# Side-chain replacements in a minibinder against VAMP7

The target is vesicle-associated membrane protein 7 (VAMP7) from Ditrysia, possibly a single domain of it: MSILFSVIANNKNIISAYASCDGNFVDIVNEVLLKRPSTPDKMTYLHGKYLINYIVENNYVFLCVTDKACQRSRAFLFLNEIKKGFKMKNKDDYSNVLAAEMFRYSQDYNNIIIQDGALDEINNIEVECSESILGEKILLLKNEDNLEFSVSLLSV

The starting design is a 67-residue minibinder: QDQKLGFKDNKPSSVKLEGDEYFIRVKDVLFLWRGNDYEELDISKYTDEELKNMTVKEAKKLFEEAQ

Modelled complex:
Amino acid sequence: MSILFSVIANNKNIISAYASCDGNFVDIVNEVLLKRPSTPDKMTYLHGKYLINYIVENNYVFLCVTDKACQRSRAFLFLNEIKKGFKMKNKDDYSNVLAAEMFRYSQDYNNIIIQDGALDEINNIEVECSESILGEKILLLKNEDNLEFSVSLLSV
Amino acid sequence: QDQKLGFKDNKPSSVKLEGDEYFIRVKDVLFLWRGNDYEELDISKYTDEELKNMTVKEAKKLFEEAQ
């Protein structure tokens, strides 16, 4: 259960991105950014064995691609955290934060502190098949290998 | 209690500390996470071997000096 790719876009233009594994995710995400409807502001598309999840706020799109087994609650908590941090930090180079948060929400989720009410809205987020906006295109998979994350515990 | 960070390479990985603190390394950036807030530190001047052998205490001092 992992987050494989994430982007921050201004309108249709990707301004930050990180991939934890190889694949044609950029091409697929660019098509989603181009073809997505103006509403709703939060969405999940089922695309083959992947989920494409996004939040829109103030012309920014916060989007991640996950494996199909990844819980949508995990994906949207990740996107909300990226959105919050992006607004607060106002940084130009966000790709390292994307990588760190993808790692936290993919491999280190048990350490995530969930605030009261953080999950309430997620149940109302629409899910559709990606064919509704992309048509019946065959997903080209170049490599499905996820990055191996290593975790160690140090005590003080 | 000068335990080592133990980062083997620049692949994303974490080091759990006490409480809600932990380090995450991504390439040449070290993050110190406290719950959902973080500080970041440029570690490009350190080799992987130096980061493997750096202690938690030394790493925290680097964050304090960067404040």

The site is mostly helical. Its core is the target stretch from Asn96 to Arg104, where Val97, Ala99, Ala100 and Phe103 offer a nonpolar surface beside the charged Glu101 and Arg104. The target's Lys89 and Lys91 lie toward one end, and its Asp108, Asn111 and Ile113 toward the other. The binder meets this surface with four strands and their adjoining loops.

Nothing here is measured: all structures and binding effects are computational predictions. Each mutant is made from, and compared with, the best design so far, called the template.

## Strands 1 and 3 and the loops

With V15K and F31N, the modelled complex seems more loosely bound. In the template, the binder's Phe31 lies on strand 3 against the target's Asn96, Val97 and Ala100, while Val15 has no lasting contact. The mutant cannot be placed reliably. A small polar amide probably covers that largely nonpolar patch poorly, although the new lysine may share the blame. The template stays.

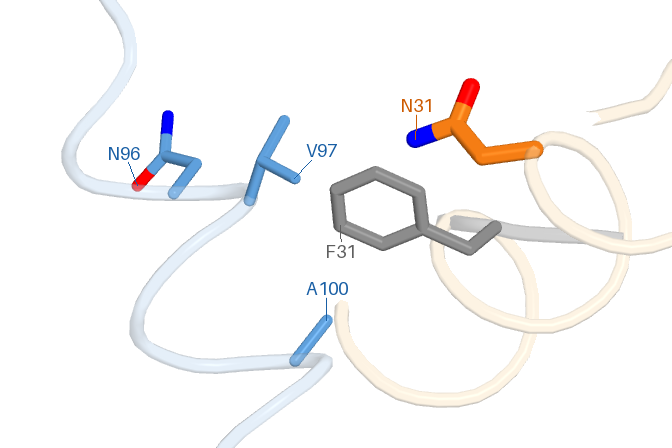
F31N laid onto the earlier pose beside target Asn96, Val97 and Ala100, with the old side chain gray, the new one orange and the target's residues blue. Dashes in these pictures mark polar contacts in a single prediction; the description keeps to bonds found in a majority of the models.

By the model's reckoning, the L17F and N36Y mutant is a weaker binder than the template. The binder's Asn36 hydrogen-bonds from a loop to the target's Arg104 and to the backbone of its Ile113, whereas Leu17 stays off the interface. No trustworthy pose emerges for the mutant. Tyrosine is unlikely to reproduce the geometry of the short amide, but the replacements are not tested apart. Neither is kept.

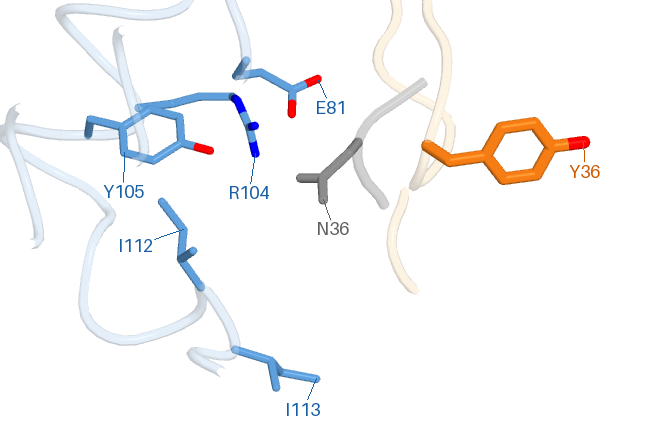
N36Y with target Glu81, Arg104, Tyr105, Ile112 and Ile113.

Given Q1R and K4R, the binder is predicted to bind much less readily. Both positions lie in its N-terminal loop, and neither holds on to the target in the template. The mutant's placement is uncertain, and the contacts do not explain so large a loss. Both are dropped.

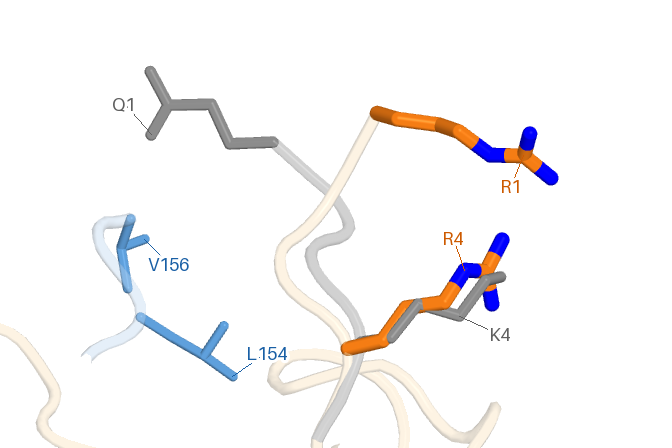
Q1R and K4R laid onto the earlier pose, with target Leu154 and Val156.

In silico, the affinity of the L5T and K16P mutant declines relative to the template. The binder's Lys16, on strand 1, starts with a hydrogen bond to the target's Asn111, and Leu5 has no regular partner. Proline cannot donate that bond, but without a dependable pose the decline cannot be pinned on either replacement. The template is unchanged.

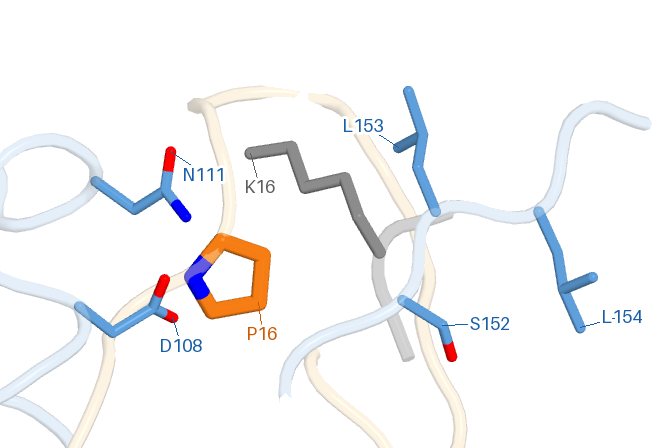
K16P laid onto the earlier pose, with target Asp108, Asn111, Ser152, Leu153 and Leu154.

With L5M and E18F, the predicted complex seems about as tightly bound. Neither binder position engages the target, before or after. Elsewhere, the binder's Val26 picks up the target's Asn96, and its Lys16 loses the hydrogen bond to Asn111. That bond therefore looks dispensable, or at least easily offset. The pair is not carried forward.

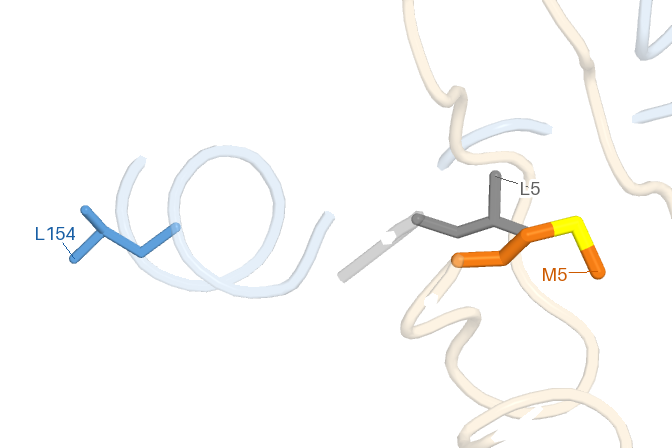
L5M with target Leu154.

By the model's reckoning, the V29A and F31P mutant is a far weaker binder than the template. Both replacements fall on strand 3, where the binder's Val29 rests against the target's Asn96 and its Phe31 spans Asn96, Val97 and Ala100. The mutant has no convincing docked position. Both side chains shrink, and proline removes a backbone NH that a strand may need for pairing, so lost surface and a distorted sheet are both plausible causes. The pair is discarded.

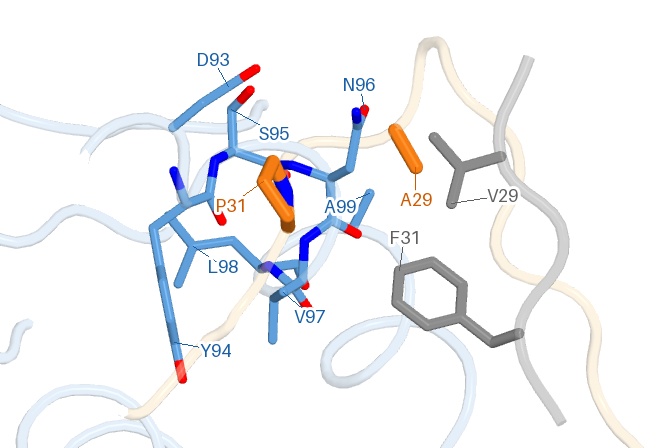
V29A and F31P laid onto the earlier pose, along the target stretch from Asp93 to Ala99.

## Opposite Glu101, Phe103 and Asn111

Given W33Y, the binder is expected to bind much more readily. Its Trp33, on strand 3, lies against the target's Ala100, Glu101 and Arg104. Tyr33 gives up Ala100, stays against the other two and adds a hydrogen bond to Glu101. Tyrosine seems well suited to this charged spot, since its ring can rest along the side chains while its hydroxyl donates to the carboxylate. The bond from binder Lys16 to target Asn111 disappears again, without preventing the gain. As the sole replacement, W33Y earns the credit, and this mutant becomes the template.

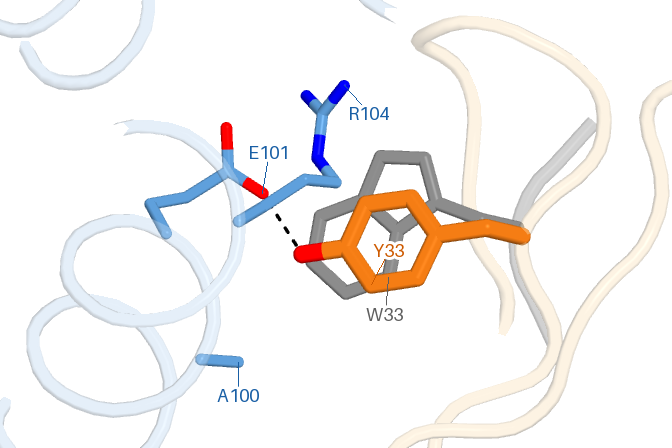
W33Y with target Ala100, Glu101 and Arg104.

In silico, the affinity of the P12I and V15L mutant improves over the template. In its loop, the binder's Pro12 reaches only the target's Phe103, but Ile12 extends to Tyr18 and Ala99 as well. The branched hydrocarbon appears to fill this nonpolar corner more completely. Binder Leu15, like the valine before it, stays clear of the target, and Val26 gains contact with target Asn96. Ile12 is the likelier contributor, though no mutant isolates it. Both replacements join the template.

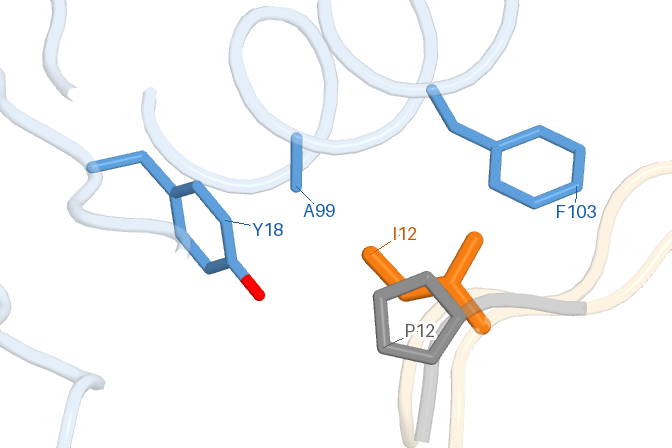
P12I with target Tyr18, Ala99 and Phe103.

With K16P and K27P, the modelled complex seems more tightly bound. By now the binder's Lys16 only grazes the target's Asn111, and its loop residue Lys27 only brushes Asn96. Neither proline keeps a lasting contact, so the interface does not account for the gain. Stiffening the backbone or removing positive charge might contribute. K16P also appears in the earlier, unfavorable pair with L5T, so its effect may depend on its partner or on the template. Both prolines are carried forward.

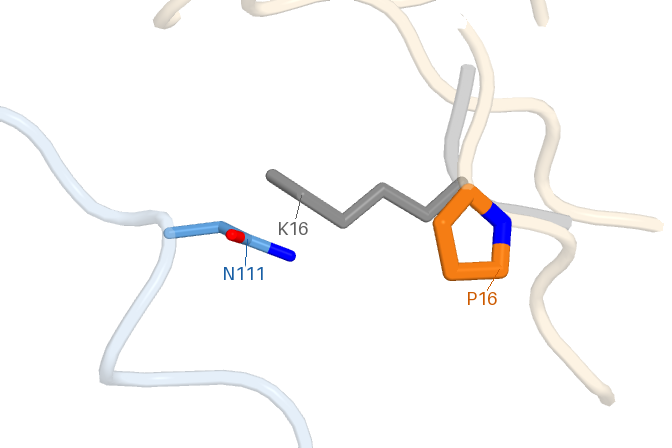
K16P with target Asn111.

## Strand 2 and its neighbors

By the model's reckoning, the Y22E and V26I mutant is a much weaker binder than the template. The binder's Tyr22 hydrogen-bonds to the target's Arg104 and leans on both Arg104 and Asn111, while Glu22 retains only a hydrogen bond to Asn111. Binder Ile26 still meets the target's Ala99 and Ala100 but loses Asn96, and Ile12 slips off Ala99. The larger residue at 26 may crowd the helix, and the acid at 22 may suit its surroundings poorly. Neither is kept.

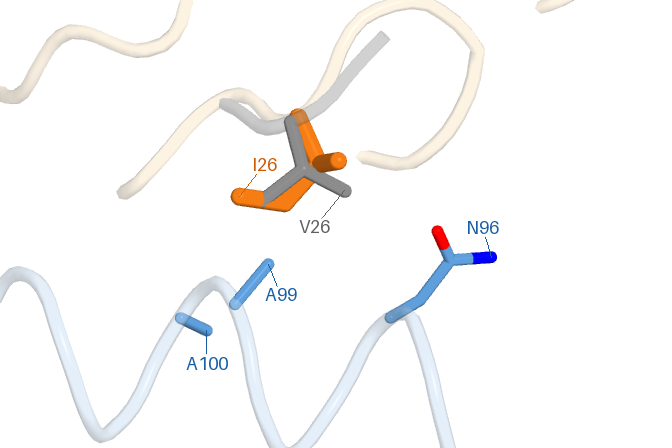
V26I with target Asn96, Ala99 and Ala100.

Given S14D and F31E, the binder is predicted to bind far less readily. Its Ser14, on strand 1, only skims the target's Phe103 and Asp108, while Phe31 covers Asn96, Val97 and Ala100. The prediction settles on no reliable pose. One new carboxylate would sit near Asp108 and the other over mostly nonpolar surface, and either could be costly. The template stays.

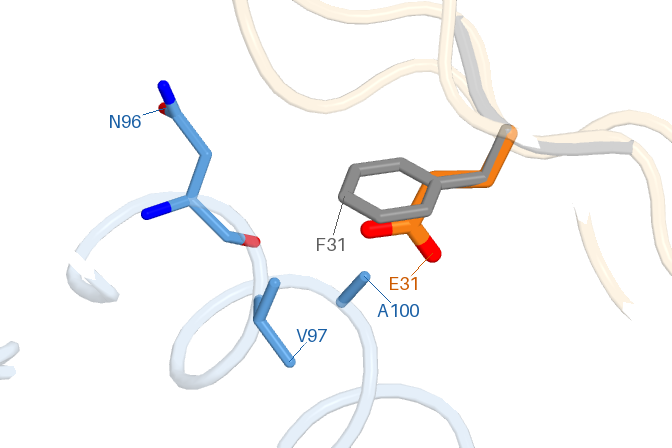
F31E laid onto the earlier pose, with target Asn96, Val97 and Ala100.

In silico, the affinity of the Y22D and I24W mutant declines sharply relative to the template. The binder's Ile24 normally sits among the target's Ala100, Phe103 and Arg104, next to Tyr22. The mutant docks differently: Asp22 hydrogen-bonds to the target's Gln71, and Trp24 bonds to the backbone of Lys68 and lies against Cys70, Gln71 and Arg72. Tryptophan may be too large for the original niche, though the aspartate could also drive the move. The new contacts evidently do not compensate, and the pair is dropped.

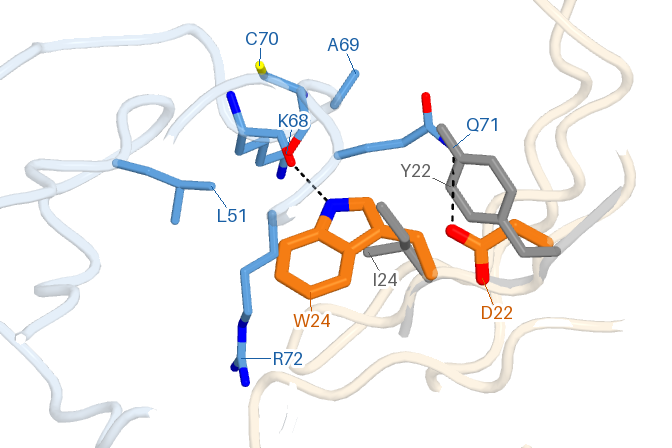
Y22D and I24W, with the old binder laid onto the new pose, beside target Leu51 and Lys68 through Arg72.

With V26F and E40Y, the predicted complex seems much more loosely bound. Binder Phe26 keeps the target's Ala99 and Ala100 but loses Asn96. On strand 4, Glu40 forms a salt bridge with the target's Lys91, whereas the neutral Tyr40 only glances off Lys91, Asn96 and Val97. The binder's Tyr33 regains Ala100, but its Ile12, Ile24 and Val29 lose Ala99, Ala100 and Asn96, respectively. This suggests that the larger ring props the sheet off the helix, with the missing charge pair a second possible cost. Both are discarded.

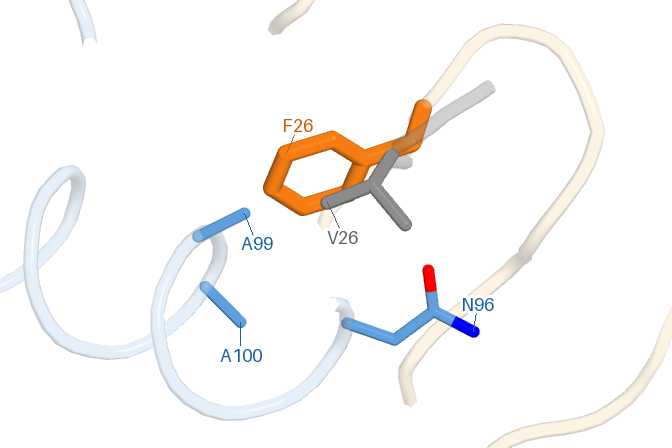
V26F with target Asn96, Ala99 and Ala100.

By the model's reckoning, the Y22M mutant is about as good a binder as the template. Met22 gives up the tyrosine's hydrogen bond to the target's Arg104 and its contact with Arg104 and Asn111, settling against Asp108 instead. Those interactions are thus replaceable, and losing them is unlikely by itself to explain the Glu22 and Asp22 mutants. Repulsion from Asp108, or the accompanying replacements, may matter more. The template keeps Tyr22.

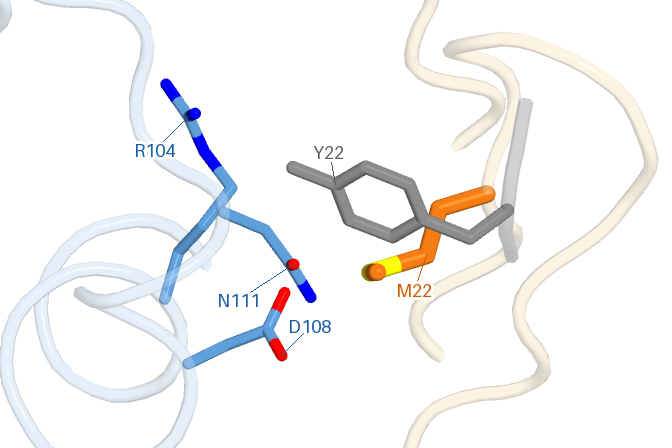
Y22M with target Arg104, Asp108 and Asn111.

## Across the sheet to strand 4

Given F31R, the binder is expected to bind much less readily. The ring that covers the target's Asn96, Val97 and Ala100 gives way to a long, charged side chain, and no credible pose remains. This lone replacement isolates position 31. Together with the asparagine, proline and glutamate mutants, it suggests that the patch needs a broad nonpolar side chain. Phe31 stays.

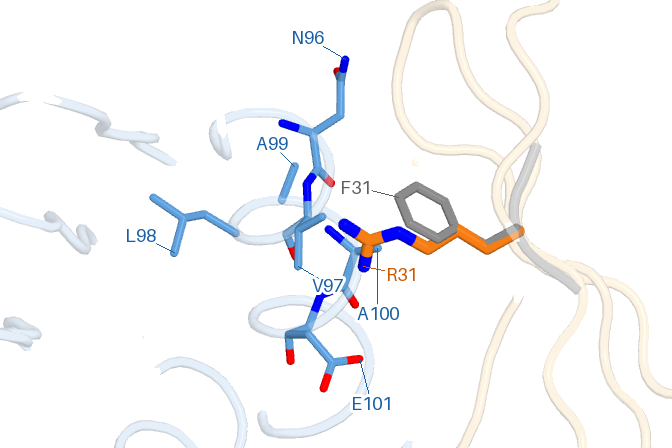
F31R laid onto the earlier pose, along the target stretch from Asn96 to Glu101.

In silico, the affinity of the I24L and N36T mutant falls far below that of the template. Binder Leu24 keeps the same target partners as isoleucine: Ala100, Phe103 and Arg104. Asn36, however, hydrogen-bonds to Arg104 and the Ile113 backbone and also nestles against Ile113, while Thr36 has only faint contact with the target's Glu81, Lys84 and Arg104. Binder Tyr22 also stops leaning on Asn111. The lost amide is the likelier cause, in line with the Tyr36 mutant, though leucine's different shape may contribute. Neither is retained.

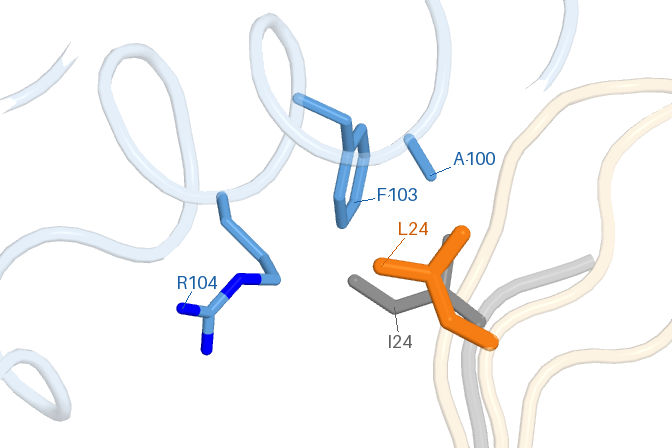
I24L with target Ala100, Phe103 and Arg104.

With Y38W and E40Y, the modelled complex seems far more loosely bound. In the template, the binder's Tyr38 lies against the target's Lys89 and Val97, and Glu40 pairs with Lys91. The mutant's position on the target is unresolved. Both mutants carrying Tyr40 fare poorly, which fits a useful salt bridge, but the bulk of tryptophan could also be responsible here. The template stands.

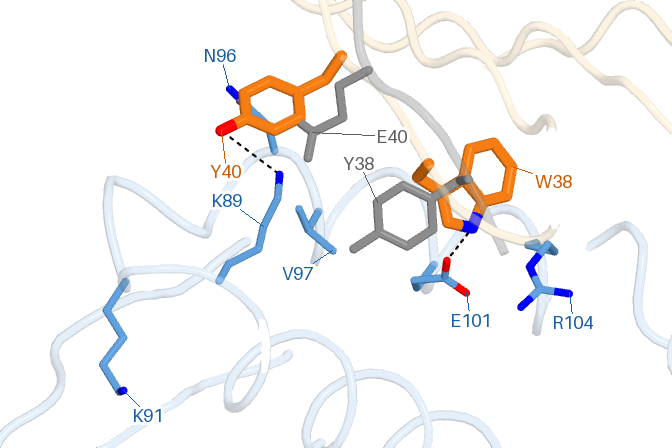
Y38W and E40Y laid onto the earlier pose, with target residues including Lys89, Lys91 and Val97.

## The design as a whole

The best design carries P12I, V15L, K16P, K27P and W33Y: QDQKLGFKDNKISSLPLEGDEYFIRVPDVLFLYRGNDYEELDISKYTDEELKNMTVKEAKKLFEEAQ

It is predicted to bind far better than the starting design, and its interface is modelled with confidence.

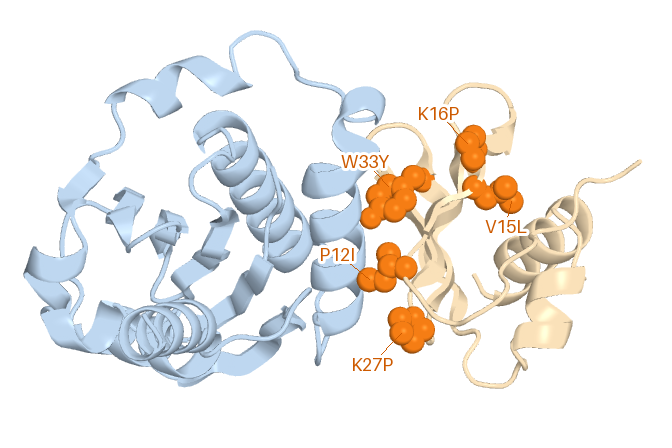
The whole final complex, with the target pale blue, the binder pale orange and the side chains that differ from the start as orange spheres.

## What the target wants

The predictions favor close-fitting nonpolar side chains along the target helix. The binder's Phe31 covers Asn96, Val97 and Ala100, flanked by Val29 and Val26, while Ile24 sits among Ala100, Phe103 and Arg104. Ile12 extends that surface to the target's Tyr18 and Ala99.

Around this core, they favor well-placed polar groups: binder Tyr33 to bond with Glu101, Asn36 to link Arg104 and the Ile113 backbone, and Glu40 to pair with Lys91, alongside Tyr38 against Lys89 and Val97. Binder position 22 accepts tyrosine or methionine, and the bond from Lys16 to the target's Asn111 appears unnecessary.

The predictions disfavor polar, charged or proline residues at binder position 31, acids at 22, added bulk at 24, 26 or 38, and loss of Asn36 or Glu40. The firmest lessons are tyrosine over tryptophan at 33 and phenylalanine over arginine at 31, since each is tested alone, whereas most of the others rest on paired replacements.